A nanobody against the small peptidoglycan-associated lipoprotein of Paenibacillus

How do you grip a surface that is oily and polar at once? Our site on the small peptidoglycan-associated lipoprotein of Paenibacillus sets a helix beside a strand, mixing hydrocarbon side chains with amides, an arginine and exposed backbone. A binder has to cover the hydrocarbon while finding partners for the polar groups it takes away from water.

Here is the target: MRKLLLLALLVTLITGCSSNDREKAIDYLVKNQTNDVTVIVFGDKPSERSYIIDLQKNLQYINENLRTDNPIANVSYIDVSEKQQYNLEEIFKIQTYPHIIVFEKNQIVLEAQTPDEIVRFYEKEK

And here is our starting nanobody: QVQLQESGGGLVQAGGSLRLSCAASGNISSINNMGWYRQAPGKEREFVAAIFGNSGTFYADSVKGRFTISRDNAKNTVYLQMNSLKPEDTAVYYCASMSGAYWGQGTQVTVSS

Predicted complex (target, then binder):
């Protein structure tokens, strides 16, 4: 039962039609960067200044203490209420805002709501 | 490997204007998200403005309505248009990536009364 579920999940990721739109959206989101980590914050309105300051503070902590040799440089905020090339809410099944997705290369490694969750993620990998 | 170079600082009278530029060079293929920070003598460095996402801009309360951040992706350059300058705006202005991975060396802005 558990092995069939894992196999079905793997097949869905490889062969699904929504997987093609998802792959294109991920490629669009992570392209043109020289390191492997991309942080995307999704919002349904222009971001609050306190959130952006908190995000910068937490990412700077990671880059100074946890990833000094390979800093996170790829950071974006996407307001999904503006016109977008892809239906990102549907592709990533985003239900609450703000929403953070962390990619390592083309793989999602973390979904979070607050910037300090990113710090905790990289502290555990340390 | 990545260099950020600020320019456009200088001495200006209160009420005047300056435009700062931040040109990126080196091993960075694009500058998607950039910010301006400033540090006055004896104070901590503070956030001024950021361009983030496709057209998202963010400003500190102290500069909102007076400063405008913009980006020219073809030139890998970010600008800070500073209008209605006040003596309190006197500081060294730094551009940086929003993650803090890369910082410029800073450009001095001095606003005299």
């Amino acid at each position: 039962m558990r092995k069939l579920l894992l196999l079905a999940l793997l097949v869905t990721l490889i062969t699904g039609c929504s997987s093609n739109d998802r792959e294109k959206a991920i490629d669009y989101l992570v392209k043109n960067q020289t390191n492997d980590v991309t942080v995307i914050v999704f919002g349904d309105k222009p971001s609050e200044r306190s959130y952006i300051i908190d995000l910068q503070k937490n990412l700077q902590y990671i880059n100074e203490n946890l990833r000094t040799d390979n800093p996170i440089a790829n950071v974006s905020y996407i307001d999904v209420s503006e016109k977008q090339q892809y239906n990102l809410e549907e592709i990533f099944k985003i239900q609450t805002y703000p929403h953070i997705i962390v990619f390592e290369k083309n793989q999602i490694v973390l979904e979070a709501q607050t910037p300090d969750e990113i710090v905790r993620f990289y502290e555990k990998e340390k | 490997q990545v260099q950020l170079q600020e320019s456009g600082g200088g001495l200006v009278q209160a009420g005047g204007s300056l435009r700062l530029s931040c040109a990126a060079s080196g091993n960075i293929s694009s500058i998607n998200n950039m910010g301006w920070y400033r540090q006055a003598p004896g104070k901590e460095r503070e956030f001024v403005a950021a361009i983030f996402g496709n057209s998202g801009t963010f400003y500190a309360d102290s500069v909102k309505g007076r400063f405008t951040i913009s980006r020219d992706n073809a030139k890998n350059t970010v600008y800070l248009q500073m209008n209605s300058l006040k003596p309190e705006d006197t500081a060294v202005y730094y551009c940086a990536s929003m993650s803090g991975a890369y910082w410029g060396q800073g450009t001095q802005v001095t606003v005299s009364s």

Every structure and every effect on binding that I describe is predicted by computation, and none is measured. Residues are numbered sequentially along each chain, without an antibody numbering scheme.

At the start, the binder's CDR2 loop lays Phe52 across the target's helix and strand, while CDR3 reaches from the helix to the loop around target Pro71. From the framework, Asp61 forms a salt bridge with target Arg49. Each variant makes one replacement in the parent, meaning the best design so far, and is judged against it.

We begin in CDR3 with tyrosine 102 to isoleucine, and predicted affinity is much lower. Tyr102 rests against target Ala73, whereas the variant cannot be placed reliably on the target at all. A broad ring may support this end of the loop better than a branched chain does. We keep the tyrosine.

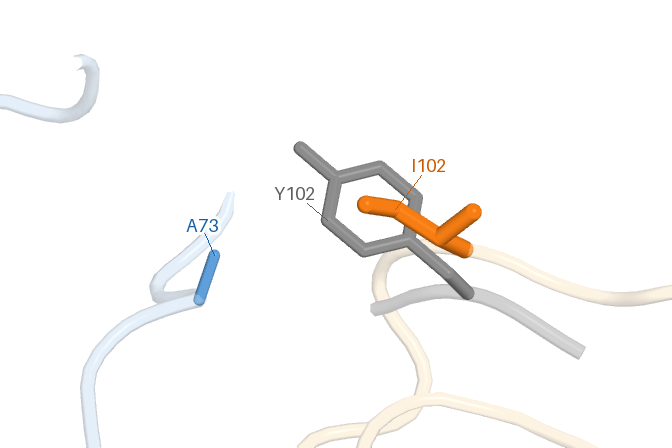
Tyrosine 102 to isoleucine beside target Ala73, with the old side chain gray, the new one orange and the target blue. Here and below, any dashes link polar atoms that lie close in one sampled model; the description keeps to bonds found in a majority of the models.

In CDR2, phenylalanine 58 to glutamine is strongly disfavored by the calculation. The parent's ring lies against target Ser47 and Ile52, and with glutamine no credible complex emerges. A flexible polar amide is presumably a poor cover for the hydrocarbon of that isoleucine.

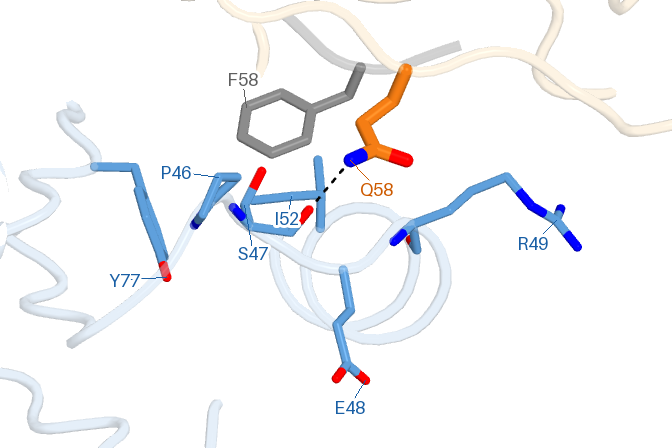
Phenylalanine 58 to glutamine, with target residues including Ser47, Arg49, Ile52 and Tyr77.

With glycine 100 to histidine, in CDR3, the modelled interface deteriorates badly. Glycine only grazes target Gln56 and Asn63, and histidine leaves us with no dependable bound structure. Perhaps a bulky polar ring is hard to accommodate beside the helix. The starting design remains the parent.

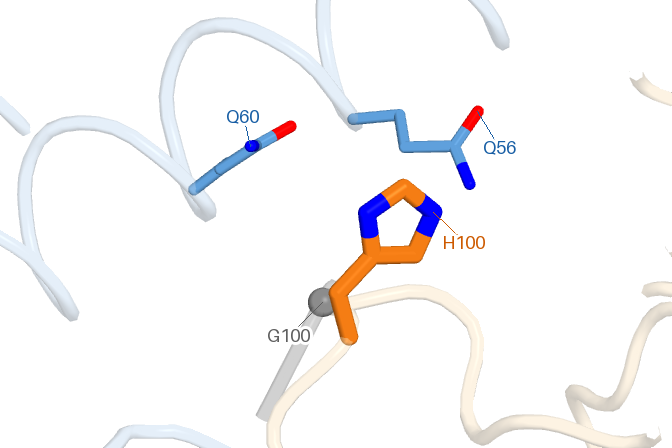
Glycine 100 to histidine, near target Gln56 and Gln60.

Now take asparagine 33 to alanine, in CDR1. The modelled interface improves. Asn33 hydrogen-bonds to target Ser76 and the backbone of Val75, while alanine simply sits against Val75, and the binder's neighboring Asn32 picks up a bond to Ser76. My reading is that we gain a nonpolar contact while the neighbor takes over some of the polar work. Ala33 is carried forward.

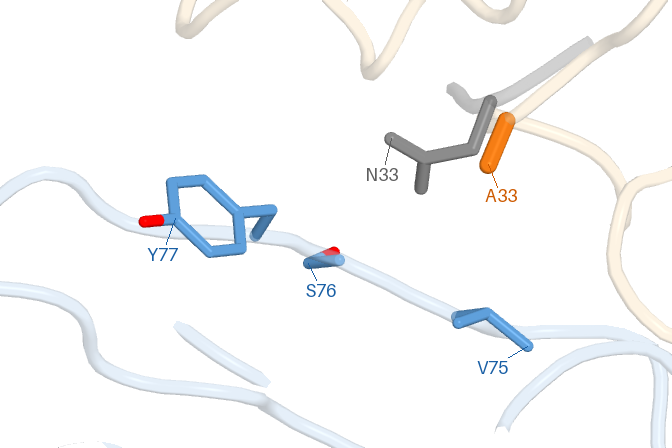
Asparagine 33 to alanine, along target Val75, Ser76 and Tyr77.

Serine 55 to tyrosine, in CDR2, gives lower predicted affinity. Serine's hydrogen bond to the backbone of target Tyr77 gives way to packing against that residue. Elsewhere, binder Ser30 gains bonds to target Asn32 and Asn74, but binder Ser99 loses its backbone bond to target Gln60. The gains apparently do not repay the losses, and Ser55 stays.

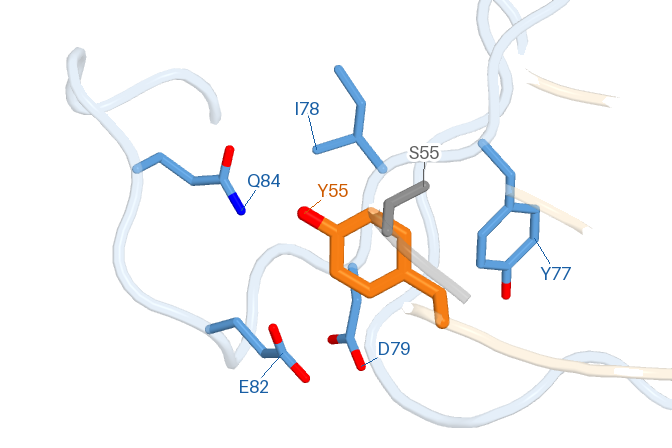
Serine 55 to tyrosine, with target Tyr77, Ile78, Asp79, Glu82 and Gln84.

For serine 99 to threonine, in CDR3, predicted affinity is higher. Threonine keeps the backbone hydrogen bonds to target Gln60 and Asn63, and the hydroxyl's bond to the backbone of Ile72. Its packing extends beyond target Leu59 and Ala73 to Ile72 and Val75, and binder Phe52 also gains contact with Val75. The added methyl seems to fill a small hydrophobic space without disturbing the polar contacts. This variant becomes the parent.

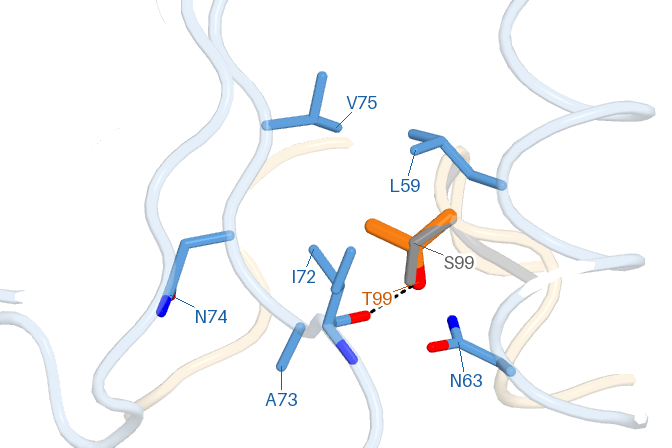
Serine 99 to threonine, among target Leu59, Asn63 and Ile72 through Val75.

Tyrosine 59 to glutamate, in CDR2, makes the modelled interface deteriorate sharply. You might expect a salt bridge with target Arg49, but glutamate, like tyrosine, only brushes it. CDR3 gains some packing, while binder Asn32 loses a bond to the backbone of target Val75 and binder Phe47 leaves target Ile53. The damage may therefore be indirect.

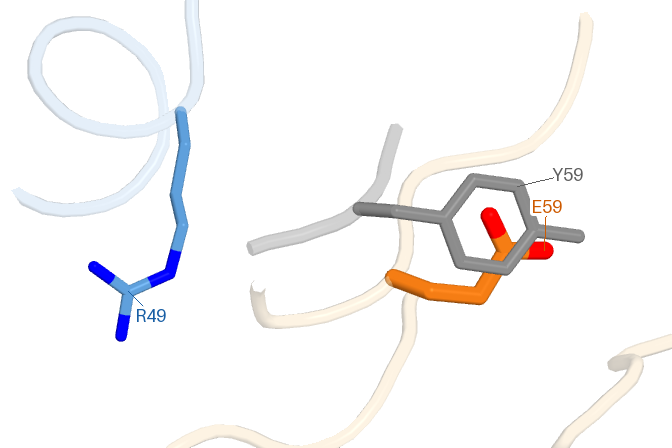
Tyrosine 59 to glutamate, beside target Arg49.

What about phenylalanine 52 to valine? Predicted affinity is far lower. The ring spans target Ile52, Val75, Ser76 and Tyr77, of which valine reaches only Tyr77. The nanobody shifts, forming a salt bridge from its Arg45 to target Glu64 but losing the hydrogen bonds from its Asn32 to the strand. Hydrophobic character without the ring's reach appears insufficient.

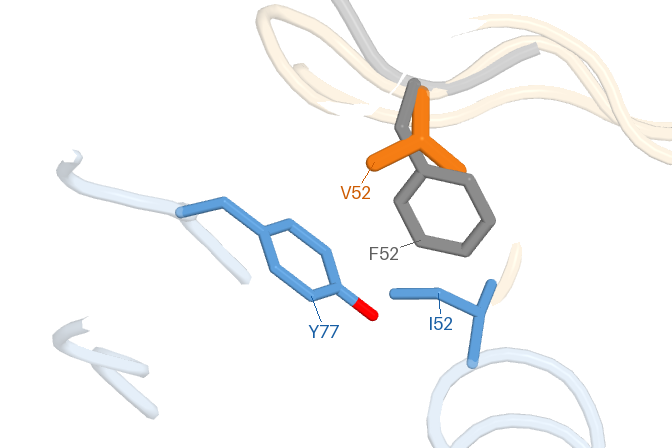
Phenylalanine 52 to valine near target Ile52 and Tyr77, with the old binder laid onto the new pose.

The calculation disfavors tyrosine 59 to aspartate. This shorter acid also makes only marginal contact with target Arg49. Despite extra CDR3 packing, binder Phe52 and Phe58 both let go of target Tyr77, and binder Thr99 loses its backbone bond to target Gln60. Again the cost seems to fall elsewhere in the interface.

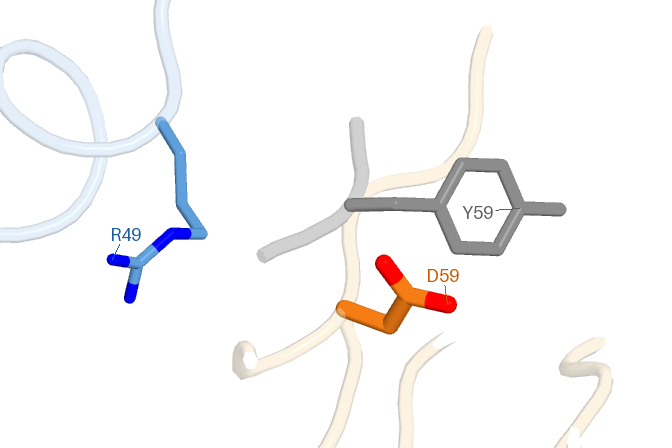
Tyrosine 59 to aspartate, beside target Arg49.

With tyrosine 59 to histidine, predicted affinity is much lower. Yet the glancing contact with target Arg49 becomes a hydrogen bond from the binder's backbone, and binder Ala101 gains packing on target Pro71. The contacts do not explain this result.

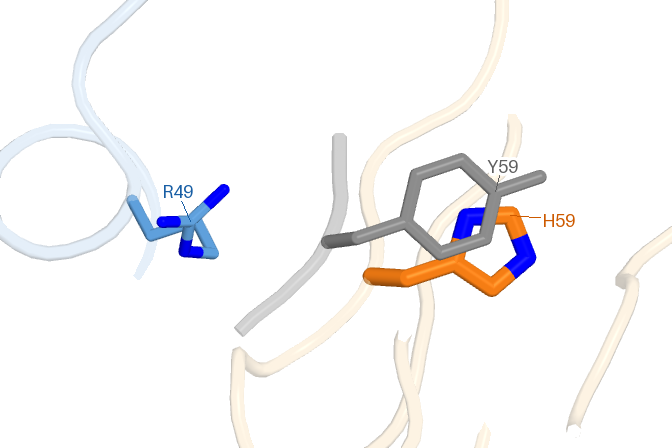
Tyrosine 59 to histidine, beside target Arg49.

Glycine 100 to valine leaves predicted affinity essentially unchanged. Where glycine hardly engages the helix, valine's backbone bonds to target Gln60, and binder Gly53 and Asn54 gain bonds to the strand. In exchange, binder Thr99 loses its bonds to target Gln60 and Ile72, and binder Asn32 its bond to target Ser76. It looks like an even trade, and the parent keeps glycine.

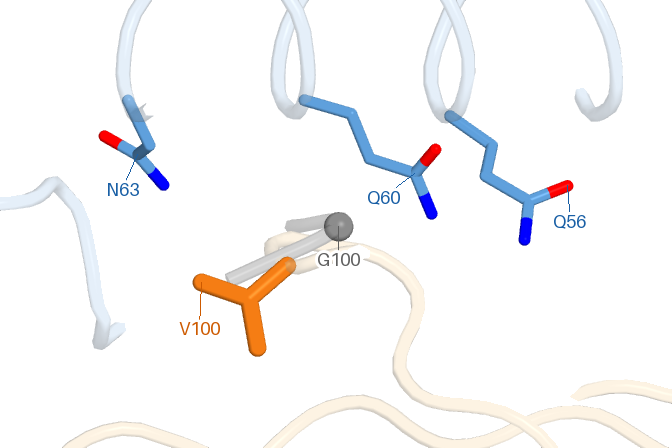
Glycine 100 to valine, with target Gln56, Gln60 and Asn63.

Next comes threonine 99 to isoleucine, and the modelled interface deteriorates severely. Threonine both packs and hydrogen-bonds between the target's helix and the loop at Ile72, while isoleucine yields no trustworthy placement. Exchanging a hydroxyl for an ethyl group may overfill the space, and it also removes a polar partner for the target's backbone.

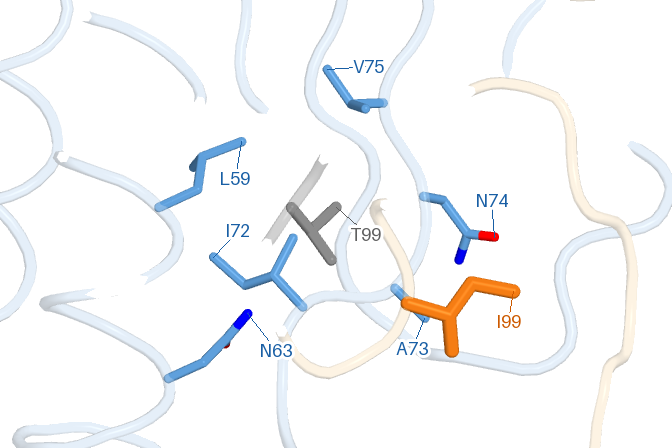
Threonine 99 to isoleucine, laid onto the earlier design's pose among target Leu59, Asn63 and Ile72 through Val75.

Tyrosine 59 to threonine is heavily disfavored by the calculation. The residue's backbone now bonds to target Arg49, and binder Ala101 gains packing, but binder Phe58 loses target Tyr77. That loss may contribute, although histidine also fares badly without it.

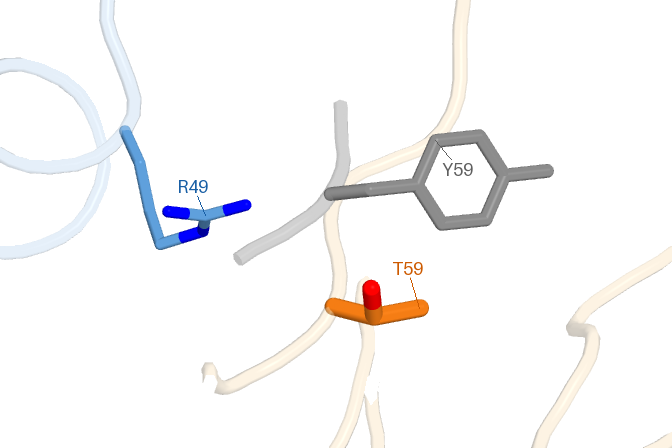
Tyrosine 59 to threonine, beside target Arg49.

For tyrosine 59 to valine, predicted affinity is again far lower. The backbone bond to target Arg49 appears here too, and binder Phe58 again parts from target Tyr77, despite new packing by binder Ser30 and Ala101. Since acidic, polar and nonpolar replacements all lose, I suspect that tyrosine supports the nanobody's own structure in a way that contacts with the target do not reveal. Tyr59 stays.

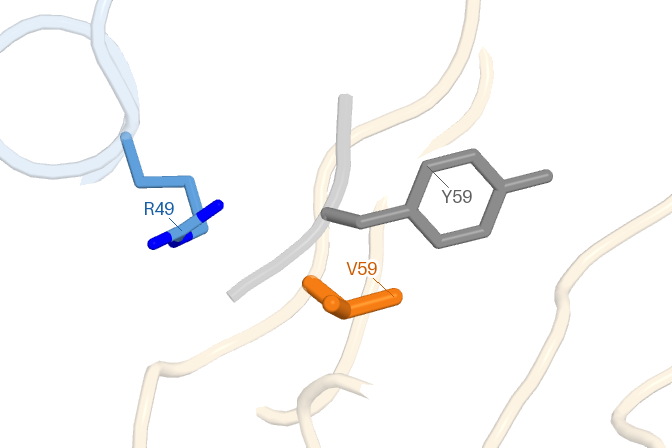
Tyrosine 59 to valine, beside target Arg49.

The modelled interface deteriorates greatly with phenylalanine 52 to histidine. Like valine, histidine holds target Tyr77 but gives up Ile52, Val75 and Ser76, and binder Phe58 loses Tyr77 as well. A smaller, more polar ring seems unable to span this largely hydrophobic patch.

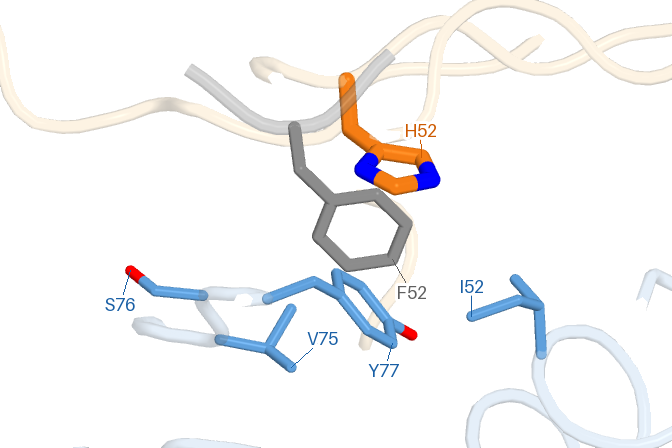
Phenylalanine 52 to histidine, with target Ile52, Val75, Ser76 and Tyr77.

Glycine 100 to aspartate makes predicted affinity much lower. Glycine sits lightly by target Gln56 and Gln60, and the variant has no reliable bound arrangement. Because valine is tolerated, merely having a side chain cannot be the problem. Aspartate and histidine may both pay for taking a polar group partly out of water.

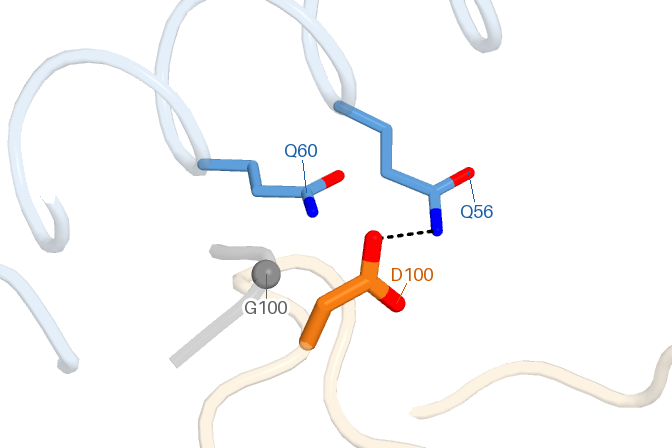
Glycine 100 to aspartate, near target Gln56 and Gln60.

One position along CDR3, alanine 101 to leucine is favored by the calculation. In the parent, alanine only skims target Asn63, Pro71 and Ile72, whereas leucine settles against Asn63, Pro71 and Ala73. Binder Thr99 gives up its packing on target Leu59 and its bond to the Ile72 backbone, but the longer side chain apparently more than compensates. Leu101 joins the parent.

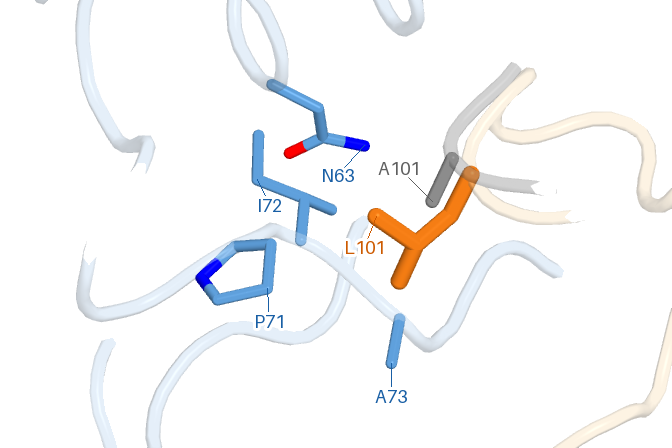
Alanine 101 to leucine, with target Asn63, Pro71, Ile72 and Ala73.

With serine 30 to lysine, in CDR1, the modelled interface holds about level. Serine lies at the fringe of target Asn32, Thr34, Ala73 and Asn74, and lysine only grazes Asn74. Neither makes a substantial contact, which probably explains the indifference. Ser30 is retained.

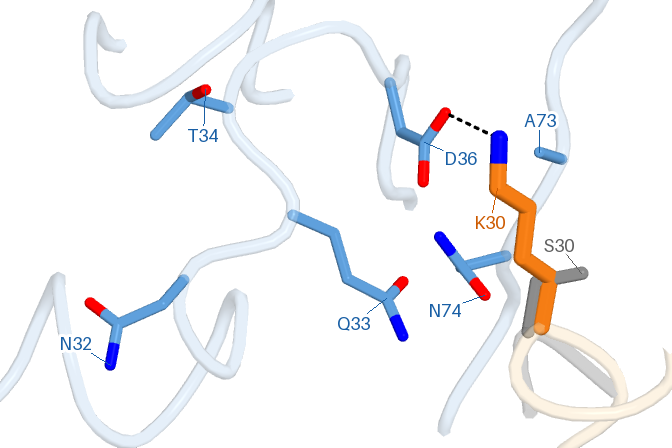
Serine 30 to lysine, with target residues including Asn32, Thr34, Asp36 and Asn74.

The best design overall thus combines asparagine 33 to alanine, serine 99 to threonine and alanine 101 to leucine. Its predicted affinity is far higher than that of the start, and its interface is modelled with confidence.

Here is its sequence: QVQLQESGGGLVQAGGSLRLSCAASGNISSINAMGWYRQAPGKEREFVAAIFGNSGTFYADSVKGRFTISRDNAKNTVYLQMNSLKPEDTAVYYCASMTGLYWGQGTQVTVSS

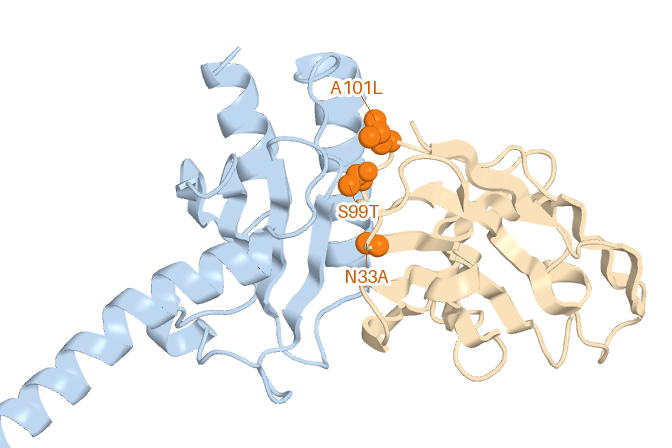
The whole final complex, with the target pale blue, the binder pale orange and the side chains that differ from the start as orange spheres.

So what does this target want? The predictions favor large nonpolar rings in CDR2, with binder Phe52 bridging helix and strand and Phe58 covering target Ile52 and Tyr77. In CDR1 they favor alanine at 33, beside an Asn32 that hydrogen-bonds to target Val75 and Ser76. In CDR3 they favor modest additions of hydrocarbon: threonine at 99, whose backbone bonds to target Gln60 and Asn63, and leucine at 101, reaching target Pro71 and Ala73. Binder Tyr37, Phe47 and Met98 rest on the helix and Asp61 pairs with target Arg49, though no variant tests those positions.

The predictions disfavor smaller or more polar side chains at binder positions 52 and 58, tyrosine at 55, isoleucine at 99 or 102, and histidine or aspartate at 100. They also favor keeping Tyr59, which reminds us that a side chain can matter even when it makes little contact with the target.